# A Minibinder on the Strand Surface of an AsnC-like Protein

The binder covers a patch of strands and adjoining loops on an AsnC-like helix-turn-helix protein from Propioniferax innocua. Aromatic and aliphatic side chains line this surface, with charged residues around them. Every complex here is a computer model, and every binding outcome a prediction drawn from such models.

Target: MNACDGGRLVDRLADPHRSGSVSHNKTRRRFPDTGAYLKGDVMTVQSYVLVQTLVGQAAEVAENLRQIPGVTRAEDVIGPYDIIVHAEADSVDELGAMIVSKIQQSEGITRTVTCSVVNL

Starting minibinder, 87 residues: SRRLANLPKEAVLVFAAAMEEEAREALRGADPRIRRRIIELFRRIKRAIREGDPRLVAWADELERLGRRAGWPHSMDVLRAAYERRQ

Computed backbone of the complex, before any changes:
Amino acid sequence: MNACDGGRLVDRLADPHRSGSVSHNKTRRRFPDTGAYLKGDVMTVQSYVLVQTLVGQAAEVAENLRQIPGVTRAEDVIGPYDIIVHAEADSVDELGAMIVSKIQQSEGITRTVTCSVVNL
Amino acid sequence: SRRLANLPKEAVLVFAAAMEEEAREALRGADPRIRRRIIELFRRIKRAIREGDPRLVAWADELERLGRRAGWPHSMDVLRAAYERRQ
Repeated sequence: MNACDGGRLVDRLADPHRSGSVSHNKTRRRFPDTGAYLKGDVMTVQSYVLVQTLVGQAAEVAENLRQIPGVTRAEDVIGPYDIIVHAEADSVDELGAMIVSKIQQSEGITRTVTCSVVNL
Repeated sequence: SRRLANLPKEAVLVFAAAMEEEAREALRGADPRIRRRIIELFRRIKRAIREGDPRLVAWADELERLGRRAGWPHSMDVLRAAYERRQ
């Protein structure tokens, strides 16, 4: 199993035909299944976001991403992506808005890919 | 290097799966034997991450070498770090 398989607790989260986003980044068009889970009696949704940055900016961008409420982890790495981000929210809509409006809009980001945590 | 060793196993597996998807796309026109080997190495590596298998390092080294040869020259350091976490 891999992290990109569908979750059983949530339907598909994103319509690839959604319009109205202003994006300077290449964003894959799907919000994959976000892996809903119960945290006490409250549904929590989560996702990983893989981030590419401008050359040499990964550490700075990662620090800025950590300041976003709901971002629980942002680690700069080496590879085809520069940062691994983990994010949580109370709903699919809140998670999607955070990814599109906060994470993807952060200065220094050139590309993001949103990944499911289901079946890890 | 220390940051890589602190990544949870879940994060490394997500990263590996995303790399594999990217490789499948990037290598569509590559030699089918090389492409198949790369995909098999990803499967072995993901299993090795789950199980703590030290062969992860050698498989990541081979994947890195084959990727470079096939025009997909990406570092496998994130993957290798999963084994190094409890050295």

Each variant makes a few swaps in the incumbent, the best binder so far.

## Helix 1 and the strand surface

Problem: Would A11F, F15V, E22N and S75E be expected to raise or lower binding?

Solution: Lower it sharply, most likely, and no reliable pose emerges. On helix 1, Ala11 rests against target Tyr48, Phe15 fills a hydrophobic patch around target Leu50 and Ile84, and Glu22 hydrogen-bonds to target Tyr81. Loop residue Ser75 only grazes the target. Crowding at 11 and underfilling at 15 are both plausible.

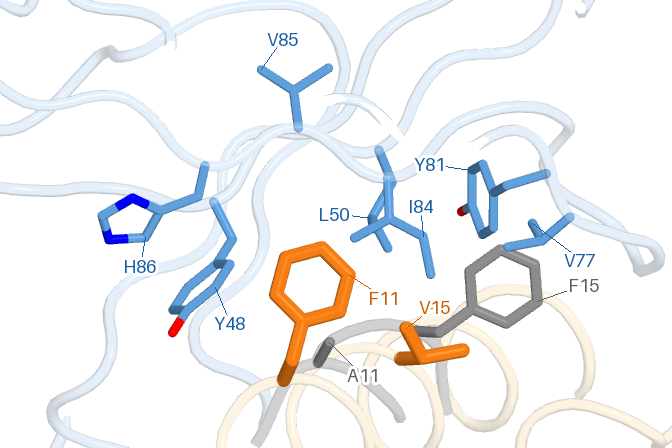
F15V and A11F near target Tyr48, Leu50 and Ile84, with old side chains gray, new ones orange and target residues blue. Here and below, any dashes link polar atoms that lie close in one sampled model; a bond that most other predictions lack is treated as absent in the text.

Problem: If the binder carried A11Q and R50F, would its predicted binding get stronger?

Solution: No, it would weaken greatly, with placement uncertain. Binder Arg50, on helix 2, has no steady contact to lose, so suspicion falls on glutamine, which may be too long and polar for alanine's place against target Tyr48.

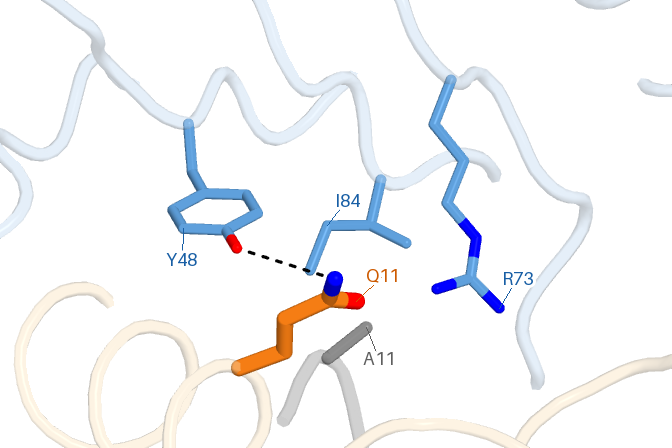
A11Q beside target Tyr48, Arg73 and Ile84.

Problem: What is the predicted verdict on F15Y, E21A and M76F: tighter, looser or the same?

Solution: Much tighter, making this the incumbent. Tyr15 keeps phenylalanine's packing against target Leu50, Val77, Pro80, Tyr81 and Ile84, and adds a hydrogen bond to the Tyr81 backbone. Phe76 reaches target Pro80, which methionine did not, while Ala21 gives up only a glancing contact. The binder shifts, bringing its Met19 onto target Tyr81 and its Asp77 onto target Ile78. Both aromatic swaps plausibly contribute.

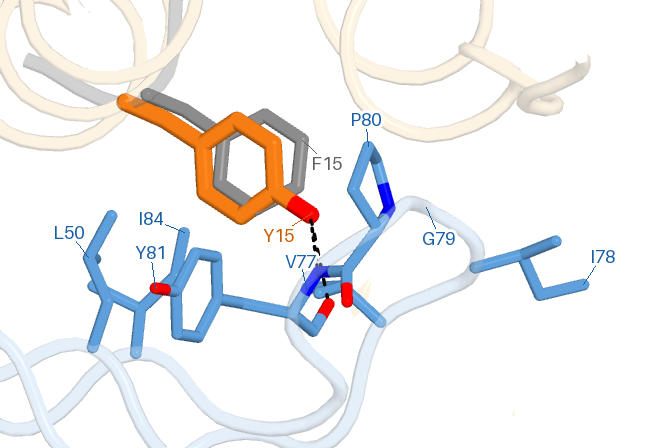
F15Y among target Leu50, Val77, Pro80, Tyr81 and Ile84.

Problem: Is any binding benefit predicted from V14D and R28A?

Solution: None. The pair is a large liability, leaving no dependable pose. Binder Val14 nestles among target Tyr48, Cys115, Val117 and Leu120, where a carboxylate would probably lose water without compensation. Binder Arg28 has no steady contact.

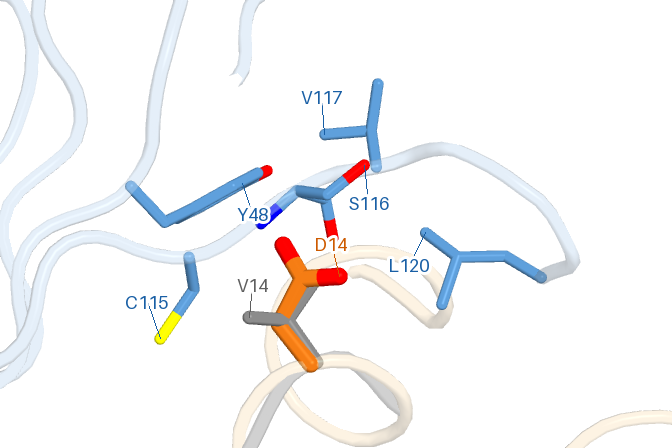
V14D, overlaid on the earlier pose, near target Tyr48, Cys115, Val117 and Leu120.

## The binder's loops and neighbouring helices

Problem: Are N6I and S75D expected to enhance or reduce affinity?

Solution: They are expected to enhance it, and both carry forward. Binder residue 6 hydrogen-bonds to target Arg73 through its backbone, as either asparagine or isoleucine. In a shifted pose, Asp75 packs against target Ile78, which serine only brushed. That is the visible gain, though it may not be the cause.

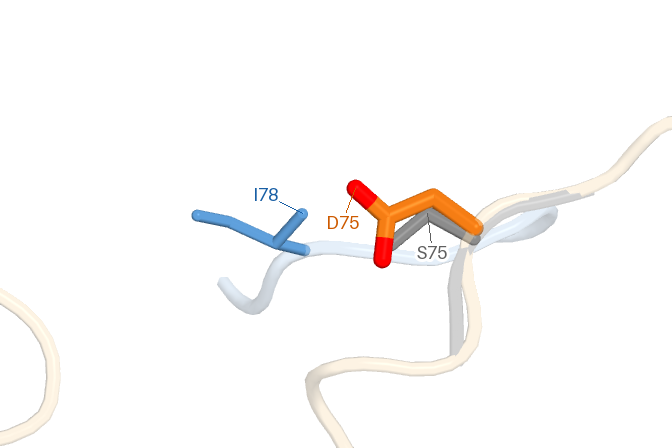
S75D beside target Ile78.

Problem: Does the R2Y, Y15I, A17Q, E22F variant bind more tightly than the incumbent in the models?

Solution: No, far less tightly, and its position is unresolved. In the incumbent, Arg2 touches target Ile78 and Ala17 has no steady partner. Isoleucine cannot supply Tyr15's ring or hydroxyl, and phenylalanine cannot make Glu22's hydrogen bond to target Tyr81 or salt bridge to target Arg111. Either loss could matter.

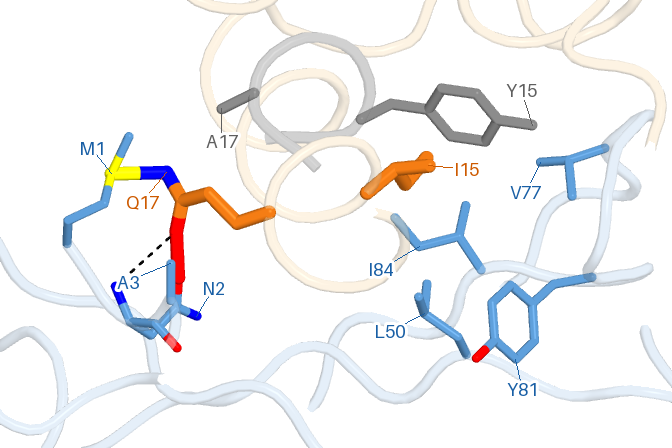
Y15I and A17Q with target Asn2, Leu50, Tyr81 and Ile84.

Problem: Would P8E and A17V be expected to raise or lower binding?

Solution: Lower it considerably, most likely. Binder Pro8 packs against target Arg73, whereas glutamate hardly reaches it despite the opposite charge. Proline may also stiffen the approach to helix 1. Binder residue 17 makes no steady contact in either form.

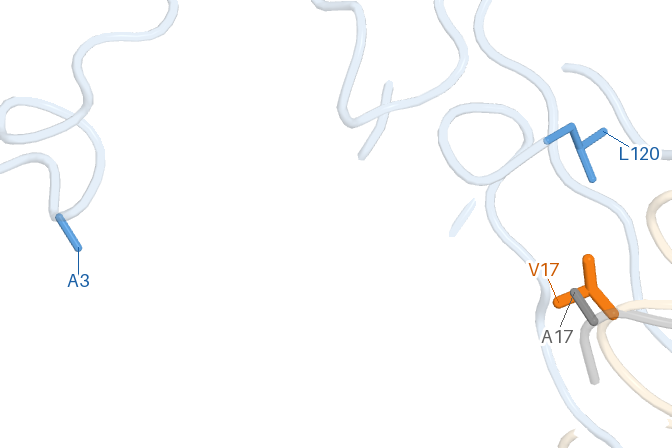
A17V near target Ala3 and Leu120.

Problem: If the binder carried I6N, W59Y and E84R, would its predicted binding get stronger?

Solution: No, it would stay about the same, so the incumbent remains. Binder positions 59 and 84, on helices 3 and 4, lack steady contacts before and after. Asn6 keeps the backbone bond to target Arg73, suggesting that isoleucine is not essential.

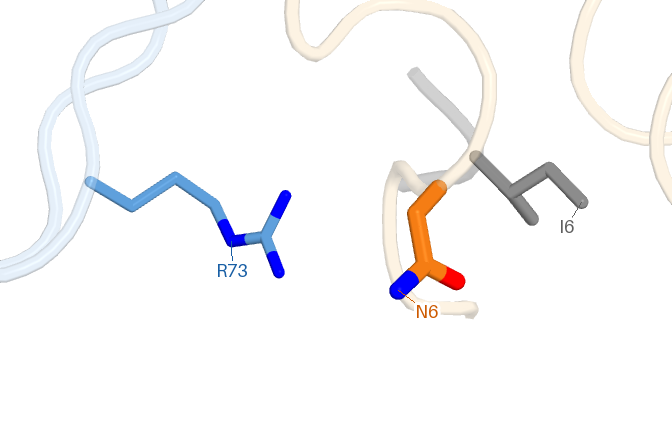
I6N beside target Arg73.

Problem: What is the predicted verdict on I6R, Y15L, H74A and D75S?

Solution: Much looser. Arg6 retains the backbone bond, but Leu15 holds only target Leu50 and Ile84, losing Pro80 and Tyr81. Ala74 loses histidine's contact with target Pro80, and Ser75 leaves target Ile78. As the binder moves, its Met19 and Phe76 lose packing too. The grip on this target loop appears to unravel.

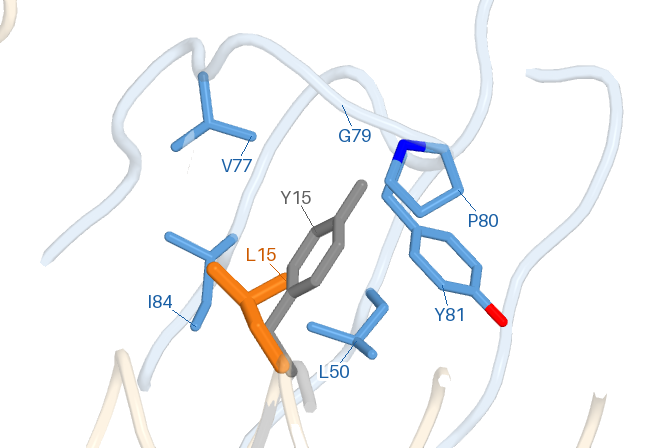
Y15L among target Leu50, Pro80, Tyr81 and Ile84.

Problem: Is any binding benefit predicted from L56I, D75S, D77E and E84R?

Solution: Yes, a predicted benefit, and all four enter the incumbent. Glu77, on helix 4, keeps aspartate's packing and backbone-to-backbone hydrogen bond with target Ile78. Ser75 merely skims the target, so Asp75's packing seems dispensable. Binder positions 56 and 84 have no steady partners. These contacts do not explain the gain.

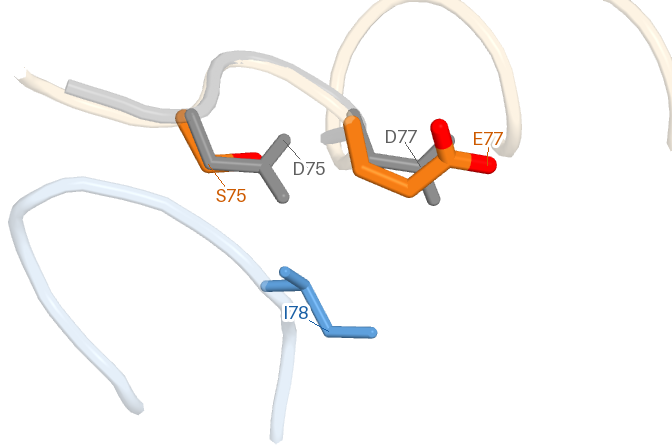
D75S and D77E beside target Ile78.

## Around target Pro80 and Tyr81

Problem: Are M19F and F76L expected to enhance or reduce affinity?

Solution: They are expected to reduce it greatly. Binder Met19 spans target Pro80 and Tyr81, but phenylalanine touches only Pro80. Leu76 loses the old ring's contact with that proline. The pose shifts, breaking binder Glu77's backbone bond to target Ile78. Shape seems to matter as well as hydrophobicity.

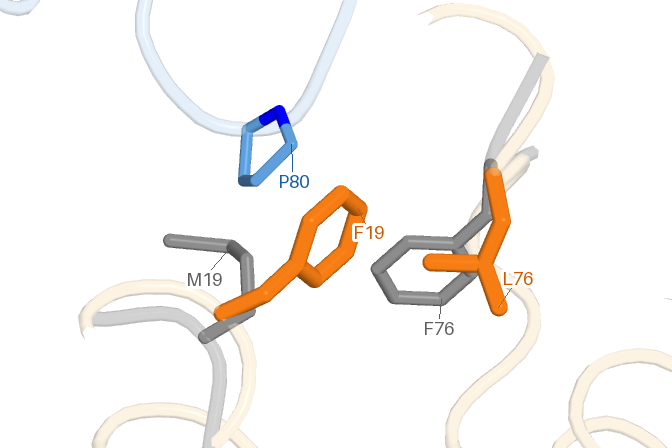
M19F and F76L near target Pro80, with the old binder overlaid on the new pose.

Problem: Does the A11I, M19Y variant bind more tightly in the models?

Solution: No, far less tightly, with no trustworthy pose. Branched isoleucine may crowd target Tyr48, and tyrosine may fit target Pro80 and Tyr81 less well than flexible methionine. Their effects cannot be separated.

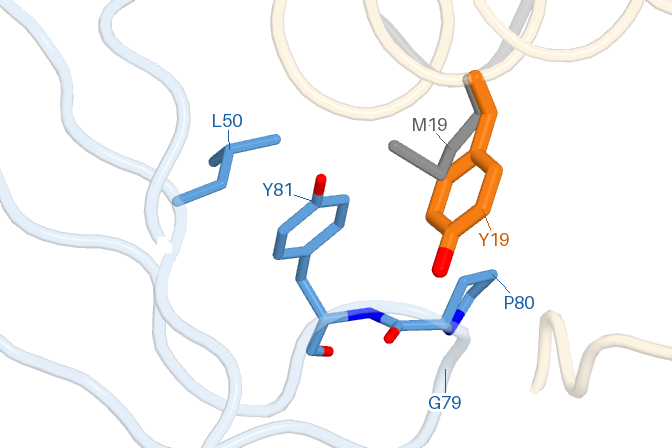
M19Y, overlaid on the earlier pose, near target Leu50, Pro80 and Tyr81.

Problem: Would R3Q, M19Y, R50V and F76V be expected to raise or lower binding?

Solution: Lower it steeply, most likely. Gln3 gives up a salt bridge to target Glu75, and Val50 loses the hydrogen bond that the incumbent's Arg50 now makes to the backbone of target Leu120. Tyr19 loses target Tyr81, and Val76 misses target Pro80. New contacts in the shifted pose apparently cannot compensate.

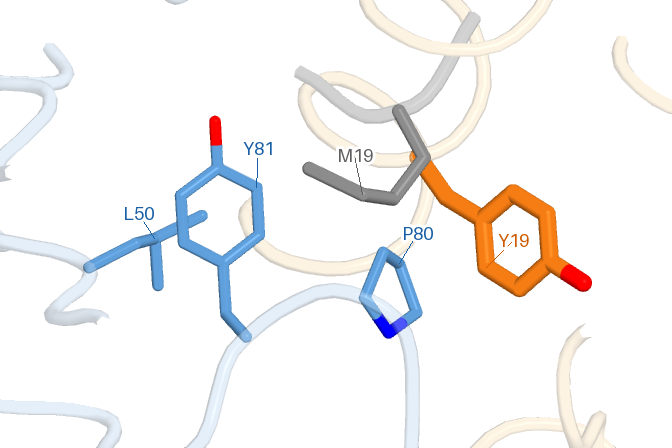
M19Y beside target Leu50, Pro80 and Tyr81.

Problem: If the binder carried P8A and A18K, would its predicted binding get stronger?

Solution: No, it would weaken markedly, and the models settle on no clear pose. Ala8 removes the proline ring that meets target Arg73. Binder Ala18 lies just off target Leu50 and Cys115, a gap probably too small and nonpolar for lysine.

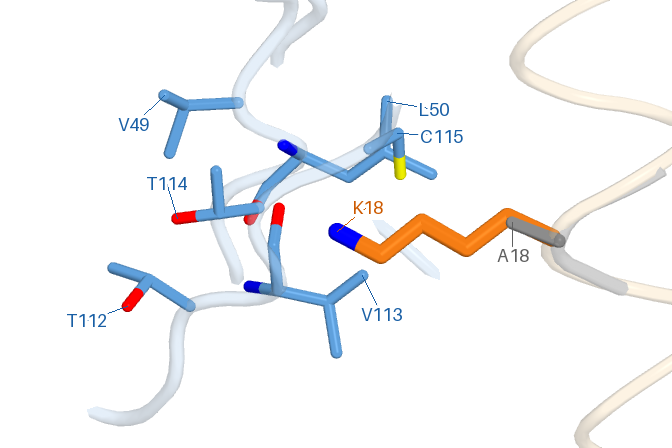
A18K, overlaid on the earlier pose, near target Leu50, Val113 and Cys115.

Problem: What is the predicted verdict on A17T, E22R and R50K?

Solution: Much looser, with placement in doubt. Binder Ala17 has no steady contact, and lysine might not preserve Arg50's bond to target Leu120. The clearest suspect is E22R, which would replace attraction to target Arg111 with repulsion.

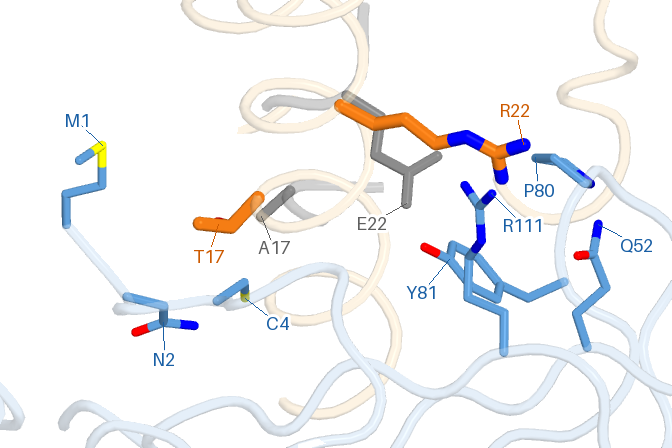
E22R and A17T with target Asn2, Tyr81 and Arg111.

Problem: Is any binding benefit predicted from R3A, E22F and E77L?

Solution: None. Together they are a serious liability. Phe22 packs against target Pro80 and Tyr81 but forfeits glutamate's hydrogen bond and salt bridge. Ala3 loses target Glu75, and Leu77 loses target Ile78 as the binder shifts. The added nonpolar contact seems a poor trade.

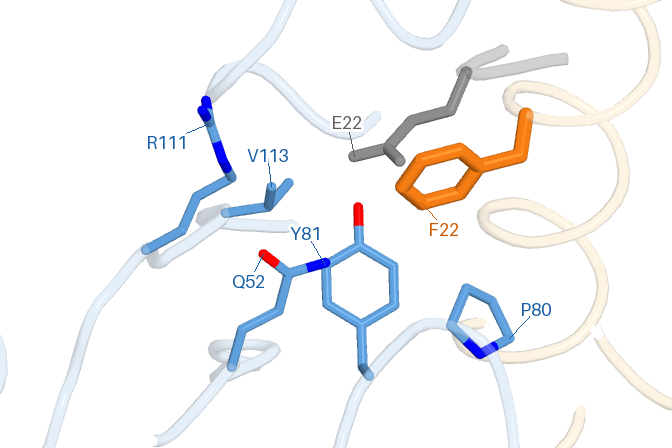
E22F near target Pro80, Tyr81 and Arg111.

## The flanks of the interface

Problem: Are L7K and A18K expected to enhance or reduce affinity?

Solution: They are expected to reduce it heavily, and no convincing pose forms. Binder Leu7 packs against target Glu75 and Ile84. Lysine might pair with that glutamate but would suit the isoleucine poorly, and Lys18 again faces the cramped spot by target Leu50.

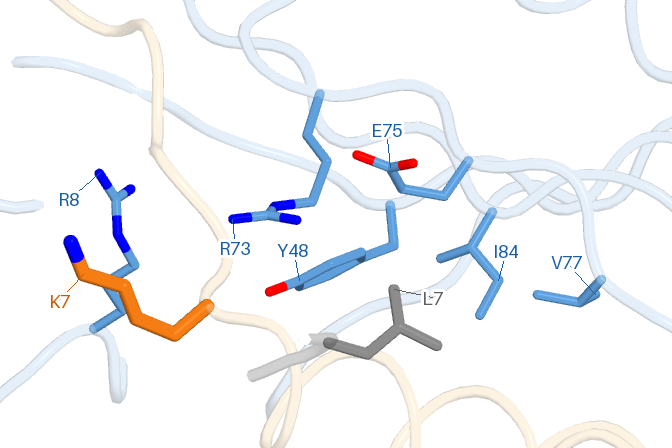
L7K, overlaid on the earlier pose, near target Arg73, Glu75 and Ile84.

Problem: Does the E10D, E77R variant bind more tightly in the models?

Solution: No, far less tightly. Asp10 keeps the hydrogen bond to target Tyr48, trading packing on target Val117 for Leu120. Arg77 loses the backbone bond to target Ile78 and scarcely touches it. The pose shifts, and binder Tyr15 loses its hydrogen bond. Either the shorter acid or the reversed charge could be responsible.

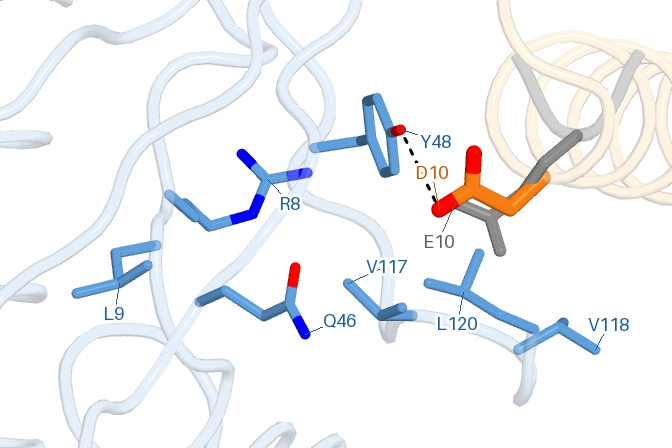
E10D near target Tyr48, Val117 and Leu120.

Problem: Would R3Y, S75L and V78E be expected to raise or lower binding?

Solution: Lower it substantially, most likely, with no secure pose. Tyrosine cannot make Arg3's salt bridge, and leucine adds bulk where Ser75 skims the target loop. Binder Val78 packs against target Val77 and Ile78 and bonds to the latter's backbone, a setting probably unsuited to charge.

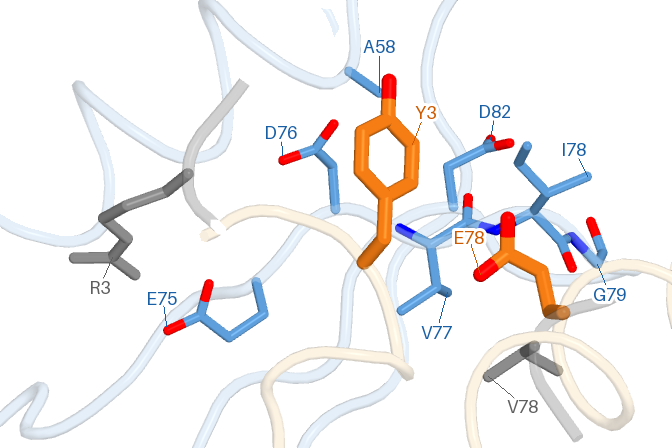
V78E and R3Y, overlaid on the earlier pose, near target Glu75, Val77 and Ile78.

## The interface as a whole

The best design carries N6I, F15Y, E21A, L56I, M76F, D77E and E84R, with Ser75 restored. It is predicted to bind much more tightly than the start, through a confidently modelled interface.

Final sequence: SRRLAILPKEAVLVYAAAMEAEAREALRGADPRIRRRIIELFRRIKRAIREGDPRIVAWADELERLGRRAGWPHSFEVLRAAYRRRQ

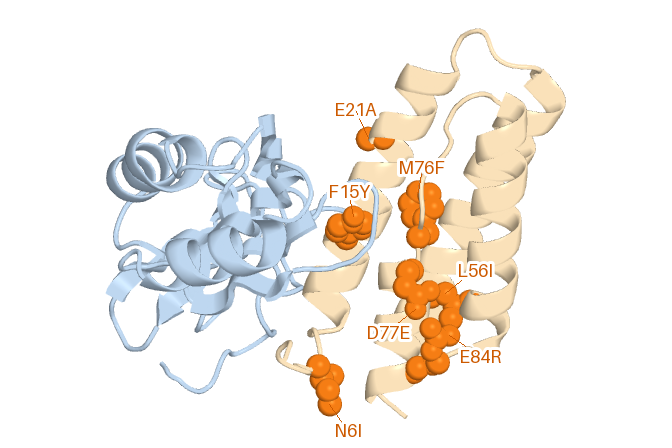
The final complex, with the target pale blue, the binder pale orange and side chains that differ from the start as orange spheres.

Because swaps come in groups, preferences at single positions remain inferences. Along helix 1, the predictions favor tyrosine at 15, filling the hydrophobic patch while bonding to the backbone of target Tyr81. They favor small residues at 11 and 18, nonpolar valine at 14, flexible methionine at 19, and glutamates at 10 and 22 to meet target Tyr48, Tyr81 and Arg111.

Around the target's Val77 to Tyr81 loop, they favor the binder's His74 and Phe76 against the proline, with its Glu77 and Val78 making backbone bonds to target Ile78. On the other flank, they favor keeping binder Arg3, Leu7 and Pro8 against target Glu75, Ile84 and Arg73.

The predictions disfavor added bulk at binder positions 11 and 18, charge at 14, 18 or 78, an aromatic ring at 19, losing the rings at 15 and 76, and losing the acid at 22 or 77.